Editing a helical minibinder against a bacterial sigma subunit

The starting design was a 65-residue minibinder of three helices, with its first and third helices resting against the target, an RNA polymerase sigma subunit from Gammaproteobacteria. All structures and binding effects described here were computed, and none was measured.

Target sequence: MKIEQVEVLVLAAQEGKRDALELLYRHFFTPMKRYALIRVHQTTTAEDLVQNVWLKVGRRLQFMQDVRVFRSWLYKALRWEIIDWARQQRNANFEELNESSLFTEDLRPEVLDVAPLLAGLKPNEREVIELFYLSELSVNETALVLSIAPGTVKSRLHSAREELRHRYLNEGDKP

Starting binder sequence: MIEDAREFLEEAKEKAGGKDKDFIEELEELLKKIEEAHEEGDEEEEDRYIRKFFLPMARLVKKHQ

Structure prediction before any mutation:
Amino acid sequence: MKIEQVEVLVLAAQEGKRDALELLYRHFFTPMKRYALIRVHQTTTAEDLVQNVWLKVGRRLQFMQDVRVFRSWLYKALRWEIIDWARQQRNANFEELNESSLFTEDLRPEVLDVAPLLAGLKPNEREVIELFYLSELSVNETALVLSIAPGTVKSRLHSAREELRHRYLNEGDKP
Amino acid sequence: MIEDAREFLEEAKEKAGGKDKDFIEELEELLKKIEEAHEEGDEEEEDRYIRKFFLPMARLVKKHQ
């Protein structure tokens, strides 16, 4: 689905056309679930958090004057759902958060393969990787999601790549 | 961003010593596309290929840890 088709569907959804909203949901559900899975490690939890965002979409569309920010808003709202969920998990059940099951086969195999590597990065570096590289948001969209300058996104991406390059050149175990 | 990709690929080729040819070939092709988009001044296309470069790079890093 091209960006212009998304914008047309968002305009139609603002006018109350339910089939346009359904098409947007079907288009974004899987990418959003994959983003959430990297951070929450449970398929049903990831699906529930994405669903919570979509329960709020109707009201947000009434106030959204620039439809070009729709994807940024979806991911920003999802990021807040994940933060709220993580806070509740920390308060309610610390042991399950740290020792519960690994995330499932719902992630792309290549992303699952590198997830432990990404977990070792600084949180602000990991966040820009998850949005820019893994969710394929633009620098400007990533900046909107994180409420930072585009230049800060670029510098955090650089720092993350430098850390990975350093690890590659200096292998943790020599034998 | 393009400079980081160049540096990684140069070092990966030296470190690999002929191994990991599939990873190196994929990274080389992607870097070529990054460079073409850069020369054309197409920042969106440049960023698109920089994004595609990341996963094969990260998988190569992971393979050697």

The binder's first helix followed the target helix that carries H158, R161, R165 and Y168, pairing binder D4 and E11 with the two arginines and laying F8, A12 and K15 against the tyrosine. On the third helix, binder R51 lay against target F132, Y133 and E136, while F54 sat among L118, I129, Y133 and L164. Farther along, binder R59 and K62 formed salt bridges with target D113.

Trial 1 made the binder edits D4→R + F8→W, and the variant was predicted to bind more weakly than the start. Binder D4 had hydrogen bonded to target H158 and paired with R161, so an arginine would put positive charge beside positive charge. Tryptophan also needed more room than F8 had occupied against target R165 and Y168. No reliable pose emerged, and either edit could have been responsible.

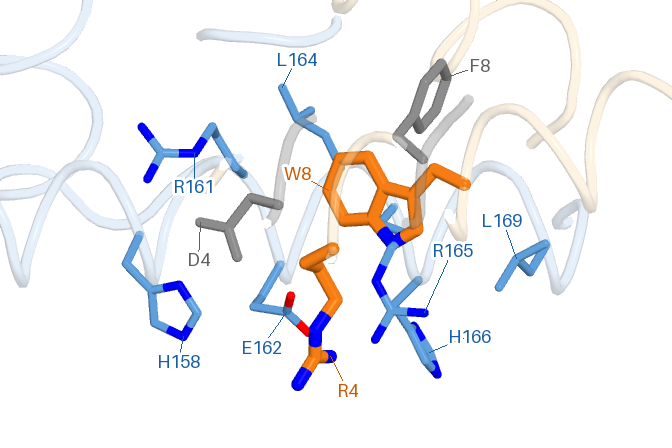
Binder D4→R + F8→W overlaid on the earlier pose near target H158, R161 and R165, with old side chains gray, new ones orange and target residues blue. Throughout, dashed lines are the polar contacts of just the one model drawn; the text goes by what most predictions agree on, which may be fewer bonds.

Trial 2, K15→E + I50→V, was predicted to bind much more weakly. Binder K15 had rested on target Y168 and formed a salt bridge with E171, which a glutamate would tend to repel. Binder I50 had only grazed target F132 and Y133, making the charge reversal the likelier cause, although the model found no dependable placement to confirm this.

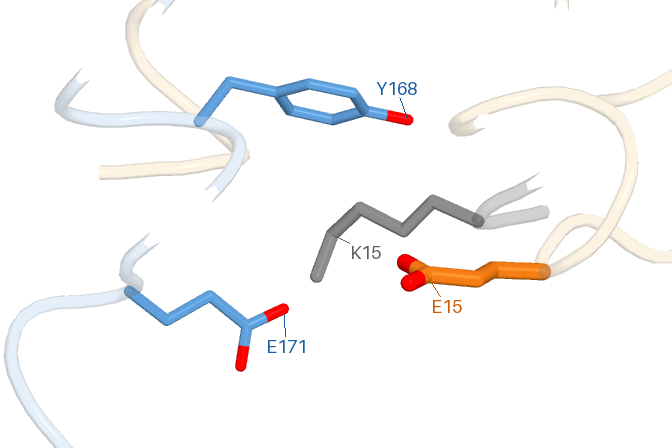
Binder K15→E overlaid on the earlier pose beside target Y168 and E171.

With D4→E + H64→N in trial 3, the binder was predicted to bind more tightly, and this became the running best. Binder E4 kept the hydrogen bond to target H158 and the salt bridge to R161, while N64 lay on Y168 as histidine had. Binder E7 left the like charge of target E162 and paired with R165, though F8 and E11 lost their packing on that arginine. Better charge matching may have helped, but neither edit was tested alone.

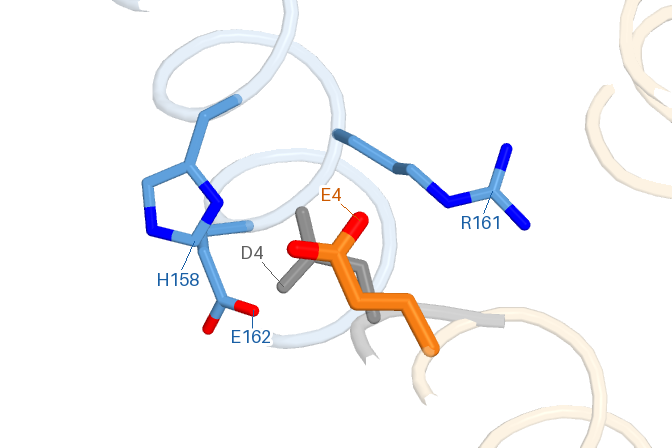
Binder D4→E with target H158, R161 and E162.

Trial 4 introduced F53→S + F54→D + R59→I, and predicted binding was far weaker than for the running best. Binder F54 had occupied a hydrophobic patch around target I129, Y133 and L164, a costly place to bury an acid. Isoleucine could not reproduce the salt bridge from binder R59 to target D113, and F53, which had no lasting target contact, may have supported the fold. The complex had no trustworthy pose.

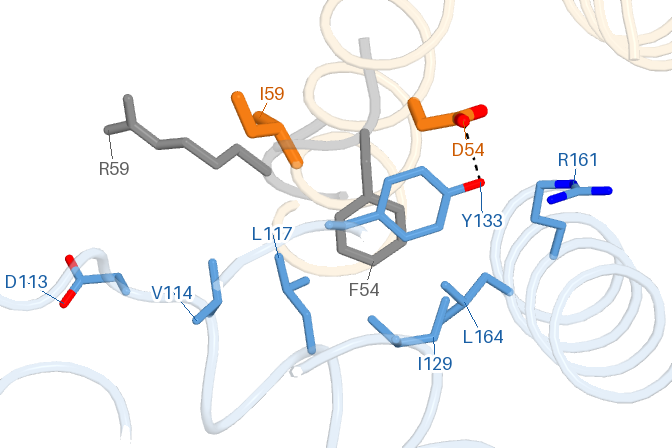
Binder F54→D + R59→I with target residues including D113, I129, Y133 and L164.

In trial 5, R51→F + N64→F was predicted to bind much more weakly. Binder R51 had reached across target F132 and Y133 to E136, a partly aromatic, partly polar surface where phenylalanine could offer packing but no hydrogen bonds. The other new ring replaced a small polar contact with target Y168. With no settled pose, the two effects could not be separated.

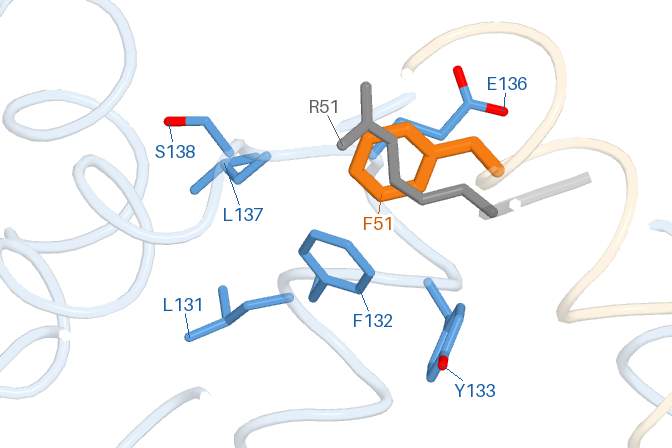
Binder R51→F overlaid on the earlier pose near target F132, Y133 and E136.

Trial 6 combined R59→Y + Q65→L, which made predicted binding far weaker. Binder R59 had packed on target E110 and V114 and paired with D113, and tyrosine brought no positive charge to this acidic stretch. Binder Q65 had merely brushed target L117 and R167. The missing charge was a plausible cause, but the variant could not be placed reliably.

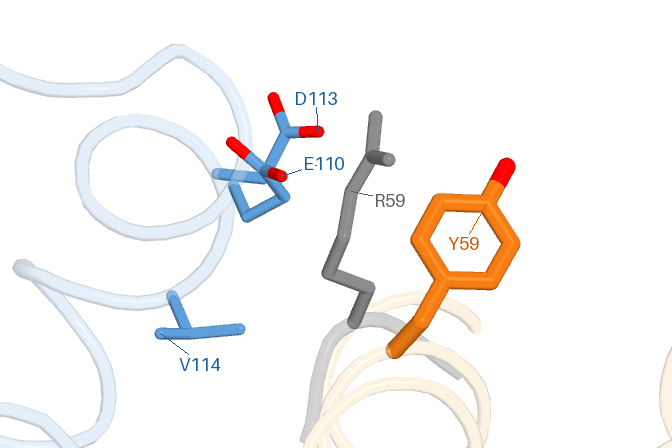
Binder R59→Y beside target E110, D113 and V114.

The I2→L + R51→F variant of trial 7 was predicted to bind more weakly. Neither residue at binder position 2 made a steady target contact. The binder adopted a different pose, in which F51 kept target Y133, left F132 and E136, and settled among I129, L157, A160, R161 and L164. The ring apparently favored more hydrophobic surroundings, at the cost of the earlier arrangement.

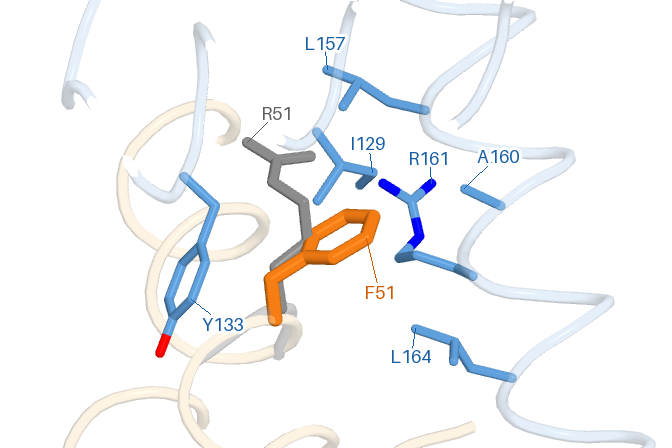
Binder R51→F near target I129, Y133, L157 and L164, with the old binder overlaid on the new pose.

For trial 8, R51→G + Q65→Y, the prediction was much weaker binding. Glycine removed the whole side chain that had covered target F132, Y133 and E136, and it also tends to loosen a helix. Tyrosine added bulk at the binder's lightly engaged tip. No convincing pose was found, so the role of the lost arginine remained an inference.

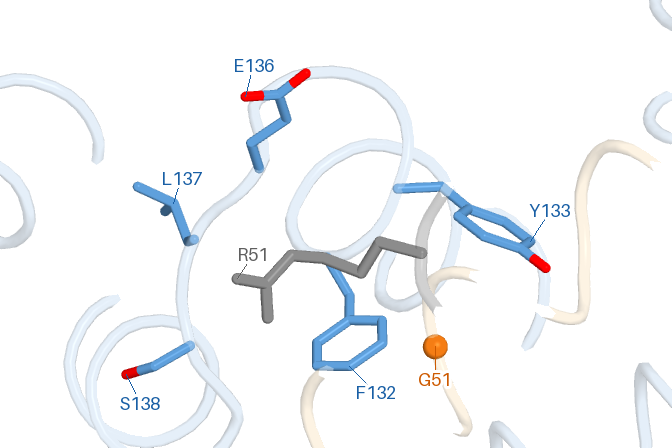
Binder R51→G beside target F132, Y133 and E136.

Trial 9, E4→M + F54→L + L60→K, was predicted to bind far more weakly. Methionine could not replace binder E4's polar links to target H158 and R161. Leucine offered a smaller surface than F54 to the patch around target Y133 and L164, and lysine put a charge where binder L60 had packed on Y168. Any of these might explain why the model no longer settled on a pose.

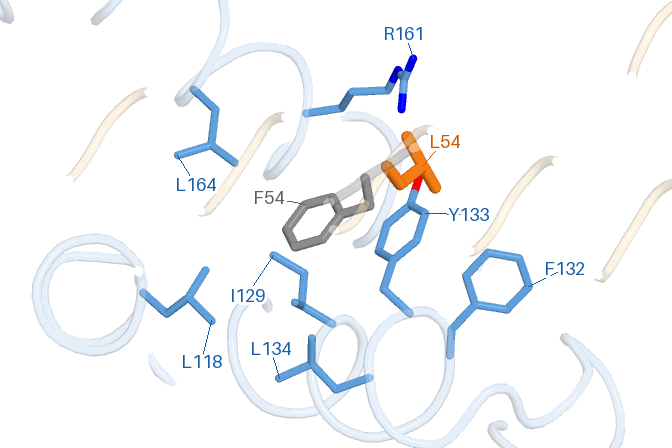
Binder F54→L overlaid on the earlier pose among target L118, I129, Y133 and L164.

After E7→A + A12→L + E44→K in trial 10, the binder was predicted to bind more weakly. Alanine gave up binder E7's salt bridge to target R165, L12 still touched Y168, and K44 newly reached target I3. Several neighboring contacts shifted, with binder F8 moving from target Y168 to R165. The larger leucine may have crowded the tyrosine, though the edits were not separated.

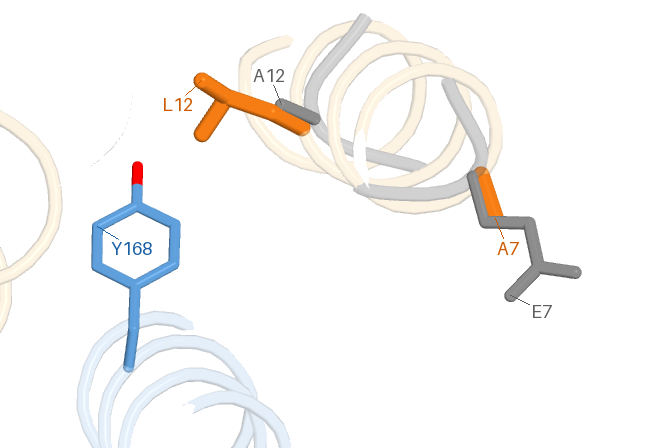
Binder A12→L + E7→A with target Y168, the old binder overlaid on the new pose.

Trial 11 tested E4→K + E7→P, and predicted binding was weaker. Binder E4's links to target H158 and R161 disappeared, as did E7's pairing with R165. In an altered pose, K4 lay against target N170 and P7 had no steady partner. Charge reversal beside the target's arginines and a proline within the first helix could both have encouraged the move.

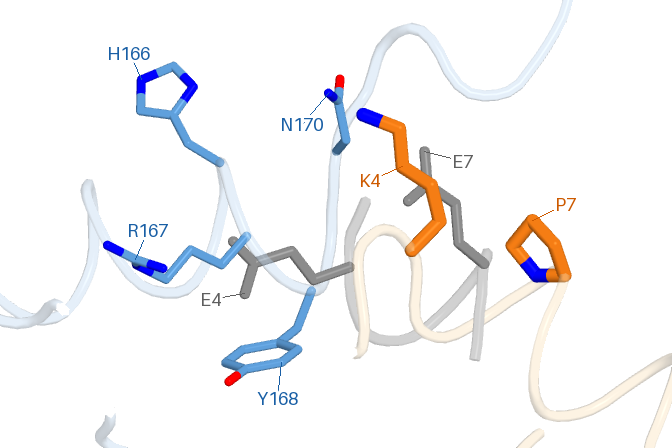
Binder E4→K + E7→P with target H166, R167, Y168 and N170, the old binder overlaid on the new pose.

Trial 12 brought M1→F + E7→F + A58→G, a combination predicted to bind much more weakly. Binder M1 had touched target F132, E7 had paired with R165, and A58 had rested on V114. Two rings added bulk, while glycine removed a small packing group and may have destabilized the third helix. Without a credible pose, no single edit could be blamed.

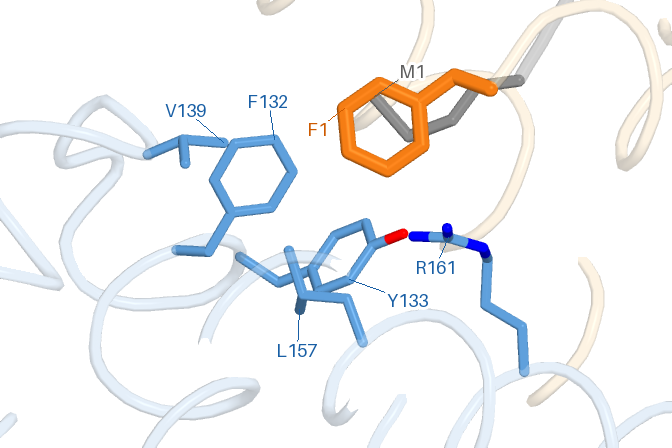
Binder M1→F near target F132, Y133 and R161.

In trial 13, K15→P + E44→D gave far weaker predicted binding. Binder K15 had packed on target Y168, which proline hardly reached, and position 44 made no steady contact with either acid. Binder F54 also lost target L118. These modest contact changes did not fully explain so large a drop, though proline may have distorted the first helix.

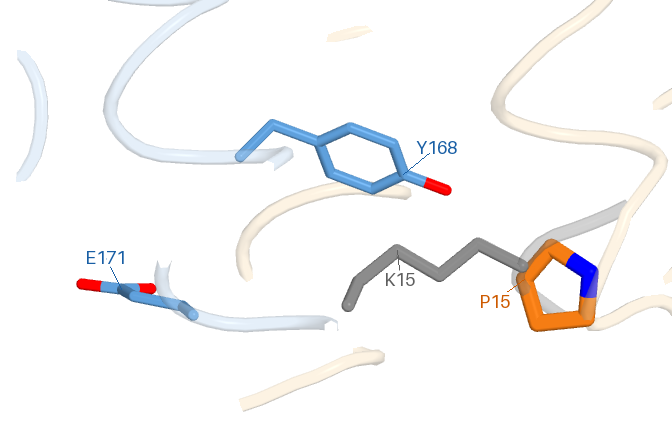
Binder K15→P beside target Y168 and E171.

Trial 14, G17→K + L27→M, was predicted to bind more tightly and became the running best, retaining E4 and N64. Neither position, in a binder loop and the second helix respectively, held a target contact before or after. Elsewhere, binder F8 regained target R165 and K62 gained L117, while E7 lost its salt bridge and F54 lost L118. The contacts offered no clear explanation, so an indirect effect through the binder's fold was possible.

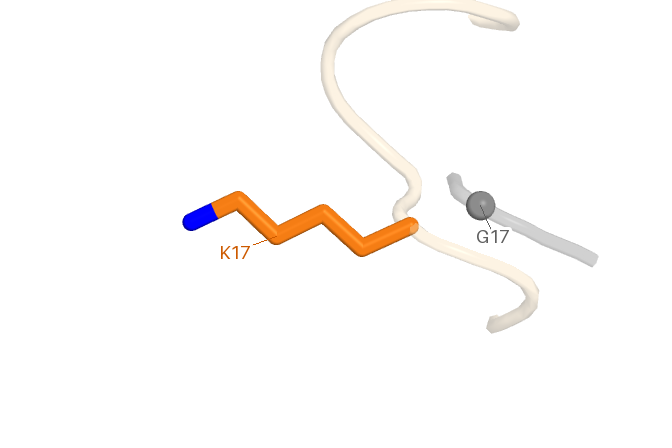
Binder G17→K, with no target residue close enough to be drawn.

With E7→F + L30→Y + P56→V, trial 15 was predicted to bind more tightly and took over as the running best. Binder E7 had by then no steady partner, whereas F7 packed on target R165, whose flat, charged end can suit an aromatic ring. Binder positions 30 and 56 stayed out of contact, but removing proline may have regularized the third helix. Along that helix, D47 gained target F132 and R51 hydrogen bonded to the backbone of E136, while F54, A58 and R59 each shed some packing. F7 had also appeared in trial 12, so the gain belonged to this combination and background.

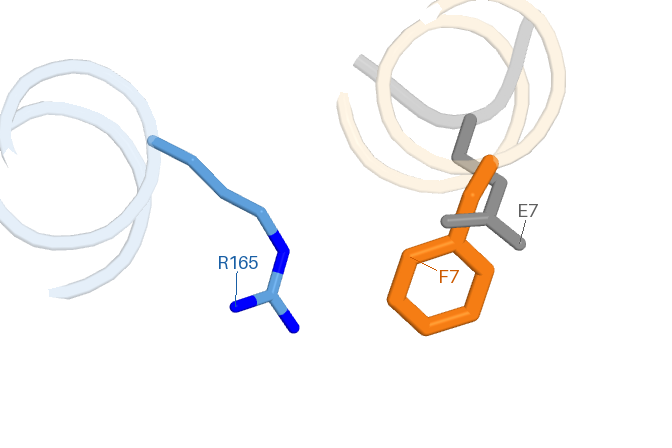
Binder E7→F against target R165.

Trial 16 made R51→I + A58→L, and the result was predicted to bind much more weakly. Binder R51 had hydrogen bonded to the backbone of target F132, E136 and L137, whereas isoleucine could only pack, on I129, F132 and Y133. Binder A58 had fitted against target P116 and L164, but in a changed pose L58 met L117, L164, Y168 and L169. Lost hydrogen bonds and added bulk probably outweighed the new hydrophobic contacts.

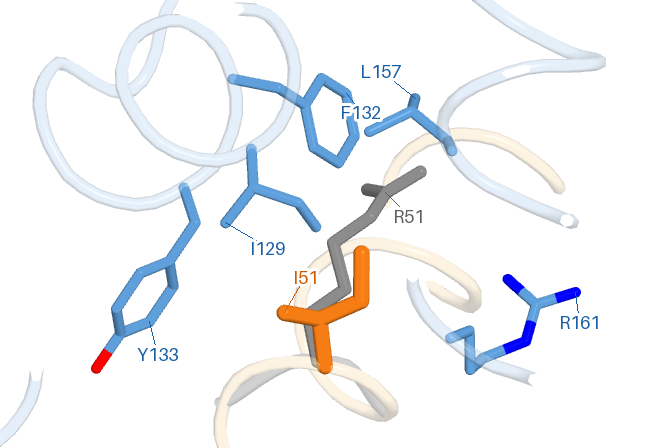
Binder R51→I near target I129, F132 and Y133, with the old binder overlaid on the new pose.

The best design overall came from trial 15 and carried D4→E + E7→F + G17→K + L27→M + L30→Y + P56→V + H64→N. It was predicted to bind far more tightly than the start, with a confidently modelled interface.

Final binder sequence: MIEEARFFLEEAKEKAKGKDKDFIEEMEEYLKKIEEAHEEGDEEEEDRYIRKFFLVMARLVKKNQ

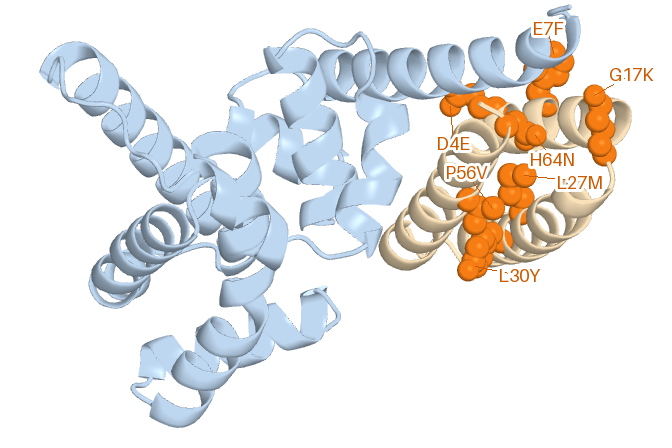
The final complex, with the target pale blue, the binder pale orange and side chains that differ from the start as orange spheres.

For this target, the predictions favored an acid at binder position 4 facing target H158 and R161, with F7, F8 and E11 around R165. They favored covering target Y168 with binder F8, a small A12, the long K15, and hydrophobic L60 and V61. On the third helix, they favored R51 for hydrogen bonds to the target backbone around E136, aromatic F54 against Y133, a small A58 near P116 and L164, and R59 beside acidic D113.

The changes to avoid, judging by predicted binding, were charge reversals at binder positions 4 and 15, replacement of R51, F54 or R59, and new prolines or glycines in the contacting helices. Because every trial combined edits, these preferences remained inferences about groups of changes.